# Editing a nanobody against a CBM6 protein

The starting design is a nanobody set against a CBM6-containing carbohydrate binding protein from Cohnella xylanilytica, possibly just one domain of it. All structures and binding effects here are predictions, and none is measured.

Target sequence: MQTAYLKTDGGVSGEFSQSLTLAAGTYKLSFKAAQRASFGGVQSFNVLFDNAAIGTFTPASGTFATYTTNSSAATAGSHTIKFAATTTTGDNTAFIDDIVIGAA

Starting nanobody: QVQLVESGGGLVQPGGSLRLSCAASGFTFSDYNVNWYRQVPGQGLEWVTSITNTGRTNYADSVKGRFTVSRDNPKSTVSLQMNSLKPEDTGVYYCMAIHAKDMYDYHWGQGTQVTVSS

The two are predicted to dock like this:
């Protein structure tokens, strides 16, 4: 997964999603994230698996660190992950990179 | 008319309990997952717990073992039993119903205030 941006801009909260195919099992996501610290705002975001939330994250600084979600059970087949910014005001940006889904 | 309404908030001492309810109307509730969030003013939403349309639950580490989410599809409600409450649990609690298969089909409640203070 390439680096992605999660930006709140003009009263619109940013989000992105990705489809993936999984065998049946229990999974967690891990990812690296950082704030865009030079712009002053603080971005937080929710992570959803098949539209059920599995974590809320606020990267601690402008330095990338690793974060891991709660686990979720999955049937075999197509699934969706979503990262959704939680703030609706200000000019806030978080960077997300190295998204990995793994068996829990 | 589509509605999603939280209730059951209030003031409680540390160690106390509250039961929140999220009541839905105007849509086929059994097709929706329900996510609970909480918010302190000036901060982003913090995820609390989720229950899928099939009844599977997940909890944030900060509430696991103290909170229990359940749903009653015939009554179109979700309940959040909150035990052993701490001052850190203070905030406005929102339920959000989102269609399990259509991420653009979602509804937010108005929020209910929970205050945990001695």
């Amino acid at each position: 997964m390439q680096t992605a941006y999660l930006k709140t801009d003009g009263g619109v909260s940013g989000e992105f999603s990705q489809s993936l195919t999984l065998a049946a099992g229990t999974y967690k996501l891990s990812f690296k994230a950082a704030q865009r610290a030079s712009f002053g705002g603080v971005q937080s975001f929710n992570v959803l698996f098949d539209n059920a939330a599995i974590g809320t994250f606020t990267p601690a600084s402008g330095t990338f660190a690793t974060y891991t979600t709660n686990s979720s059970a999955a049937t075999a087949g197509s699934h969706t992950i979503k990262f959704a910014a939680t703030t609706t005001t200000g000019d806030n940006t978080a960077f997300i990179d190295d998204i990995v889904i793994g068996a829990a | 008319q589509v509605q999603l309404v939280e209730s059951g908030g209030g003031l409680v001492q540390p160690g106390g309990s509250l039961r929140l309810s999220c009541a839905a109307s105007g849509f086929t509730f059994s097709d929706y997952n329900v996510n609970w969030y909480r918010q302190v003013p000036g901060q982003g939403l913090e995820w609390v717990t989720s229950i899928t349309n099939t009844g599977r639950t997940n909890y944030a580490d900060s509430v696991k073992g103290r909170f229990t989410v359940s749903r009653d599809n015939p009554k179109s409600t979700v309940s959040l039993q909150m035990n052993s409450l701490k001052p850190e649990d203070t905030g406005v609690y929102y339920c959000m119903a989102i269609h399990a298969k259509d991420m653009y089909d979602y509804h937010w409640g108005q929020g209910t205030q929970v205050t945990v203070s001695s």

Residues are numbered sequentially along each chain, without an antibody numbering scheme.

The nanobody lies along the target's A52–T56 strand and neighbouring loops. Its N35 (CDR1) and S50 (CDR2) hydrogen-bond to the backbone of target A53, while framework residues W47 and Y37 rest on that strand and on target N46, respectively. Binder N33, I98 and H99 meet the target's D50–N51 loop, and binder N58 and Y59 meet its N70–S71 loop.

Each design is compared with the working design, the best so far.

## A100D

Problem: Is binding predicted to survive A100D intact?

Solution: No, it weakens greatly. Binder A100, in CDR3, only brushes target D50 and N51, and with aspartate the complex has no reliable pose. A carboxylate here may crowd the loop or repel target D50. Alanine stays.

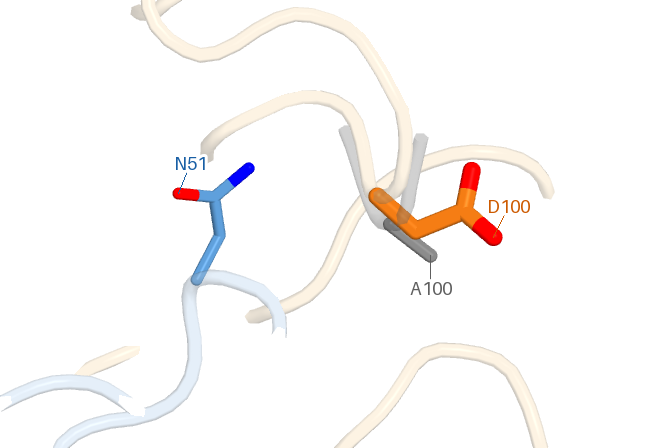
A100D beside target N51, with the old side chain gray, the new one orange and target residues blue. Each close-up shows one of several predicted models, with close polar atoms joined by dashes; a bond that most other predictions lack is treated as absent in the text.

## Y59I

Problem: Suppose Y59I were present. Would the nanobody be a poorer predicted binder?

Solution: No, a better one. Binder position 59, in CDR2, hydrogen-bonds to target N70 through its backbone with either residue, so the contacts do not explain the gain. Y59I enters the working design.

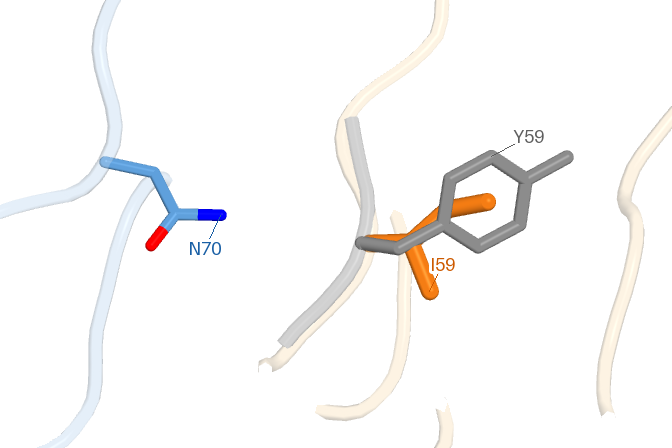
Y59I with target N70.

## N33T+A100N

Problem: Is the N33T+A100N variant expected to hold the target more tightly?

Solution: Seemingly not; its grip loosens sharply. Binder N33 hydrogen-bonds to the backbone of target D50 and N51, the loop that A100 grazes, and the variant finds no convincing placement. Threonine may fall short of the loop, or asparagine may crowd it. Neither edit is isolated, and neither is kept.

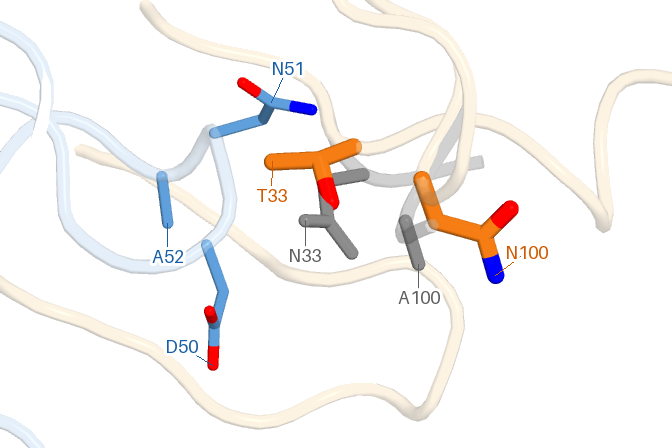
N33T+A100N with target D50, N51 and A52.

## N58K

Problem: Does modelled binding come through N58K unharmed?

Solution: No, it falls steeply. Binder N58, in CDR2, lies against target N70 and hydrogen-bonds to it and to the backbone of S71. Lysine leaves the pose uncertain, perhaps because a long, charged chain cannot replace a compact amide that both donates and accepts hydrogen bonds. Asparagine stays.

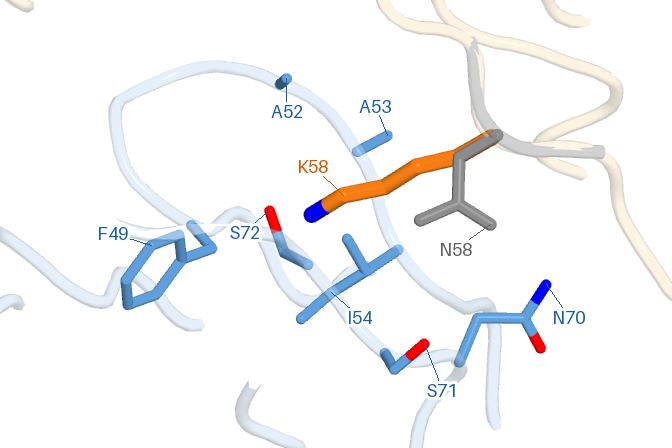
N58K laid onto the earlier design's pose, with target residues including I54, N70 and S71.

## H99D

Problem: Suppose the nanobody carried H99D. Would its predicted binding be poorer?

Solution: Yes, far poorer. Binder H99, in CDR3, hydrogen-bonds to target N51 through its backbone. Aspartate has the same backbone atoms, yet yields no dependable pose. Its charge may disturb CDR3 or sit badly near the loop bearing target D50. The edit is dropped.

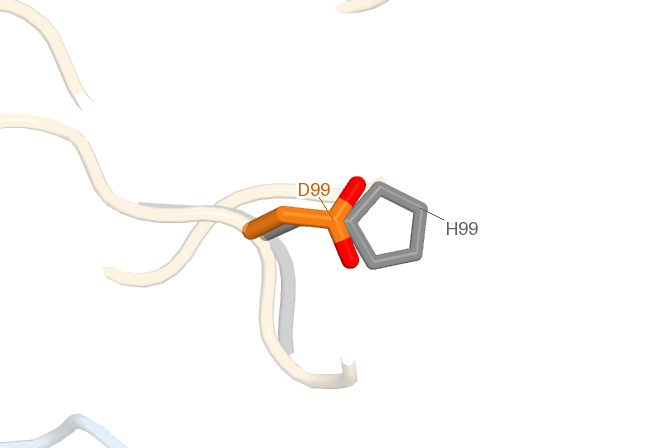
H99D, with no target residue close enough to be drawn.

## H99L

Problem: Does the H99L variant grip more tightly in the model?

Solution: Seemingly not; its grip loosens, though less than with aspartate. The backbone bond from binder H99 to target N51 again gives way to an uncertain pose. Leucine is uncharged, so charge cannot be the whole story; the side chain may influence the shape of CDR3. Histidine stays.

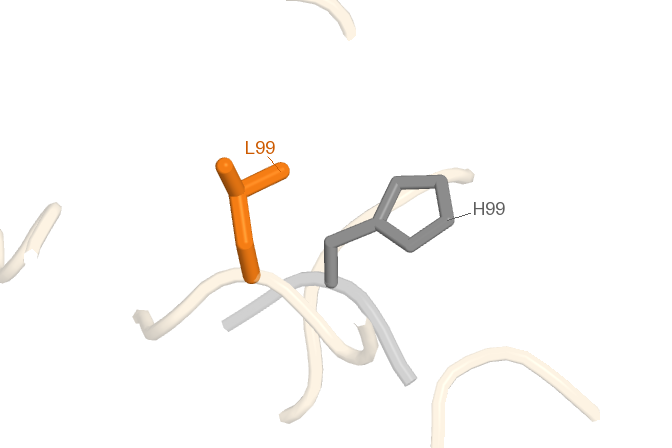
H99L, with no target residue near enough to appear.

## R56W+I59H

Problem: Is binding expected to survive R56W+I59H intact?

Solution: Yes, and it improves greatly. Binder R56, in CDR2, hardly reaches target A73. Tryptophan spreads over target T26, S71, S72 and A73 and hydrogen-bonds to the backbone of S71. Binder H59 keeps the backbone bond to target N70.

Elsewhere, binder N33 now rests on target A52, N58 rests on I54, and framework K64 hydrogen-bonds to N70. Binder N33 loses its bond to the backbone of target N51, N35 stops packing against A53, and Y37 leaves N46.

A broad, rigid ring plausibly covers these small target residues better than a flexible arginine, but the edits arrive together, so the credit cannot be divided. Both enter the working design.

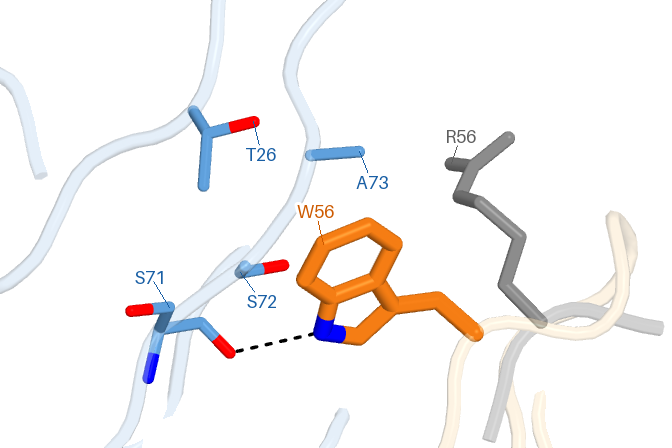
R56W with target T26, S71, S72 and A73.

## N35I+S50G

Problem: Suppose N35I+S50G were present. Would this be a poorer binder in the model?

Solution: Yes, a much poorer one. In the working design, binder N35 hydrogen-bonds to the backbone of target N51 and A53, and binder S50 to that of A53. Neither isoleucine nor glycine has a side chain capable of this, which may be why no firm pose emerges. Either edit could be responsible, and both are discarded.

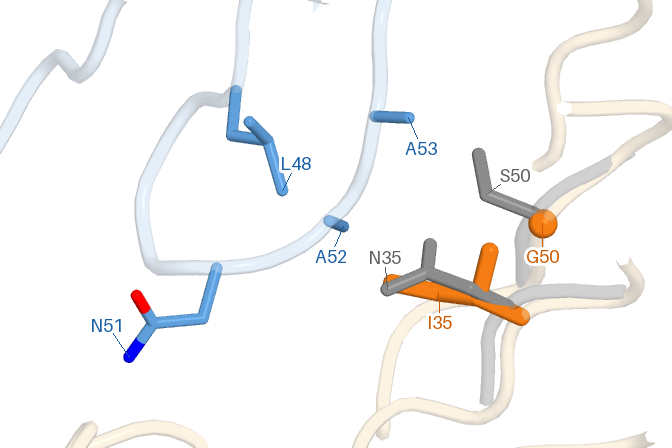
N35I+S50G laid onto the earlier design's pose, with target L48, N51, A52 and A53.

## D102E+M103L

Problem: Is the D102E+M103L variant predicted to hold on more tightly?

Solution: Seemingly not; its grip loosens. In CDR3, binder position 102 skims target N51 with either acid. Binder M103 lightly touches target N51 and K82, whereas leucine makes no lasting contact. Binder N58 gains a hydrogen bond to target N70, so the contacts give no clear reason for the decline. Neither edit is kept.

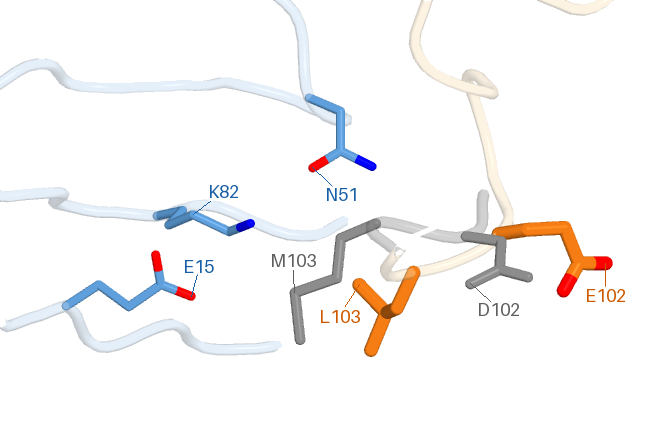
D102E+M103L with target E15, N51 and K82.

## N33V

Problem: Does computed binding survive N33V?

Solution: Yes, essentially intact. Valine keeps binder position 33 against target A52 but gives up the hydrogen bond to the backbone of D50, and binder W47 stops packing on target T56. That bond therefore looks dispensable here. With no clear gain, N33 stays.

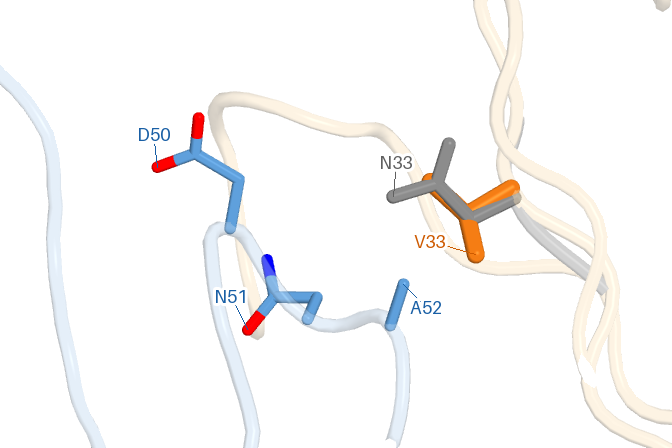
N33V with target D50, N51 and A52.

## H99S

Problem: Suppose H99S were present. Would the nanobody be expected to bind more poorly?

Solution: No, about as well as before. Binder S99 retains the backbone bond to target N51, so the ring appears unnecessary. Aspartate and leucine fare worse, albeit in an earlier working design, suggesting a preference for polar side chains without negative charge. Histidine remains.

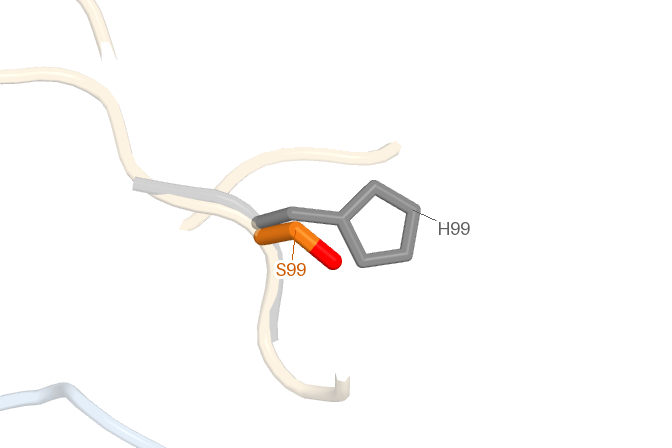
H99S, with no target residue close enough to show.

## S50L

Problem: Does the S50L variant have a tighter predicted hold?

Solution: Seemingly not; its hold is far looser. The hydroxyl of binder S50 bonds to the backbone of target A53, and with leucine the pose is unresolved. Leucine removes that hydroxyl and probably needs more room than the strand allows. The edit is dropped.

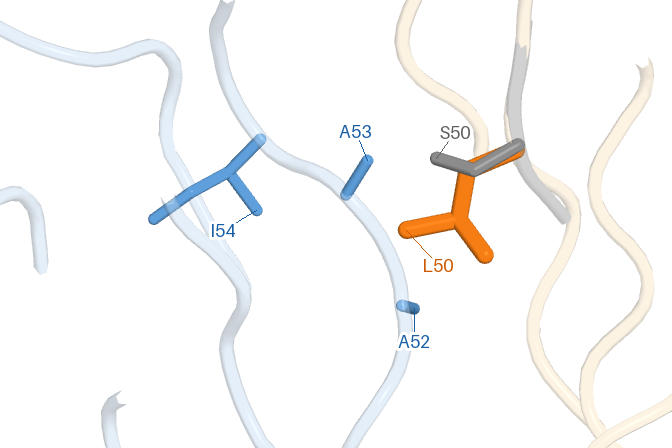
S50L laid onto the earlier design's pose, with target A52, A53 and I54.

## S50D

Problem: Is binding predicted to withstand S50D?

Solution: No, it weakens drastically. Binder S50's bond to the backbone of target A53 is again replaced by an unreliable pose. Aspartate is polar, but it ordinarily cannot donate a hydrogen bond, and burying its charge is costly. With the leucine result, this suggests a need for a small, neutral donor. Serine stays.

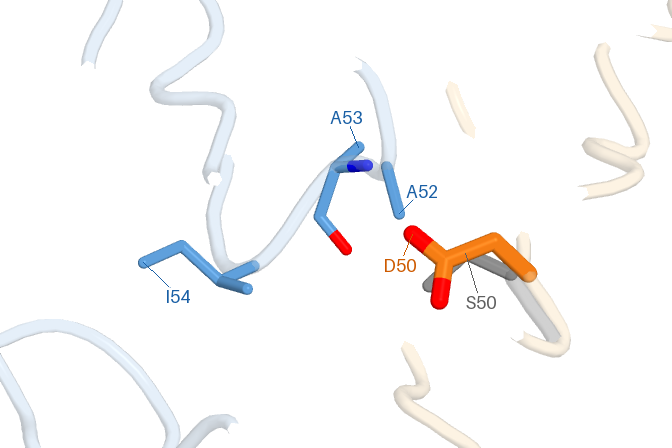
S50D laid onto the earlier design's pose, with target A52, A53 and I54.

## W56I

Problem: Suppose W56I were introduced. Would modelled binding suffer?

Solution: Yes, severely. Binder W56 covers target T26 and S71–A73 and bonds to the backbone of S71, while isoleucine gives no settled pose. Hydrophobicity alone seems insufficient: isoleucine lacks both the broad face and the ring NH. Tryptophan stays.

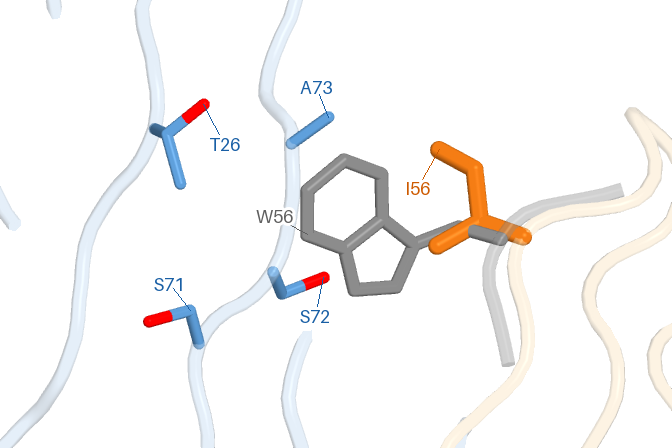
W56I with target T26, S71, S72 and A73.

## W56I+H59E

Problem: Is the W56I+H59E variant expected to grip more firmly?

Solution: Seemingly not; its grip slackens greatly. With no trustworthy pose, neither binder W56's packing around target S71 nor H59's backbone bond to N70 has a clear counterpart. W56I alone causes a large predicted loss, so this says little about glutamate at 59. Both edits are dropped.

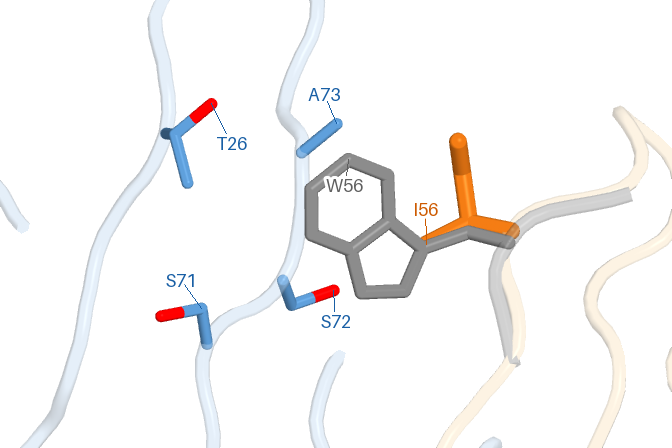
W56I from the paired variant, with target T26, S71, S72 and A73.

## N58Y+M103I

Problem: Does predicted binding survive N58Y+M103I intact?

Solution: No, it drops sharply. Binder N58 sits against target I54 and N70 and bonds to the backbone of S71, while M103 only grazes target N51 and K82. The variant's placement is uncertain. Tyrosine may be too bulky, echoing lysine at 58, but M103I could also contribute. Neither is kept.

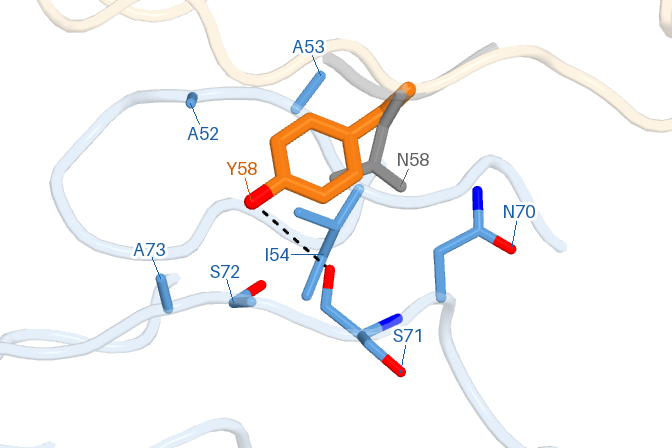
N58Y with target residues including I54, N70 and S71.

## What the predictions favor

The best design overall comes from R56W+I59H and differs from the start by R56W+Y59H. It is predicted to bind far better than the starting nanobody, with a confidently modelled interface.

Final nanobody: QVQLVESGGGLVQPGGSLRLSCAASGFTFSDYNVNWYRQVPGQGLEWVTSITNTGWTNHADSVKGRFTVSRDNPKSTVSLQMNSLKPEDTGVYYCMAIHAKDMYDYHWGQGTQVTVSS

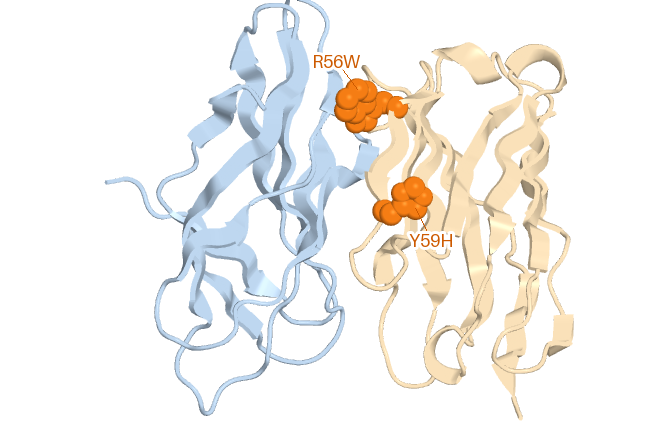
The whole final complex, with the target pale blue, the binder pale orange and side chains that differ from the start as orange spheres.

The predictions favor neutral hydrogen-bonding side chains facing the target's exposed backbone: serine at binder 50 for A53, a compact asparagine at 58 for S71, and probably asparagine at 35 for N51 and A53. They also favor a broad aromatic donor, tryptophan, at binder 56 over target T26 and S71–A73. Binder W47 covers target A53–T56, I98 rests on N51, K64 bonds to N70, and K101 bonds to the backbone of S78, though none of these is varied.

Other binder positions allow some choice. Position 33 takes asparagine or valine against target A52. Position 59 reaches target N70 through its backbone with tyrosine, isoleucine or histidine, and 99 does likewise for N51 with histidine or serine. Position 100 is safest left as alanine.

The predictions argue against aspartate at binder 50, 99 or 100, leucine at 50 or 99, isoleucine at 56, and lysine or possibly other large side chains at 58.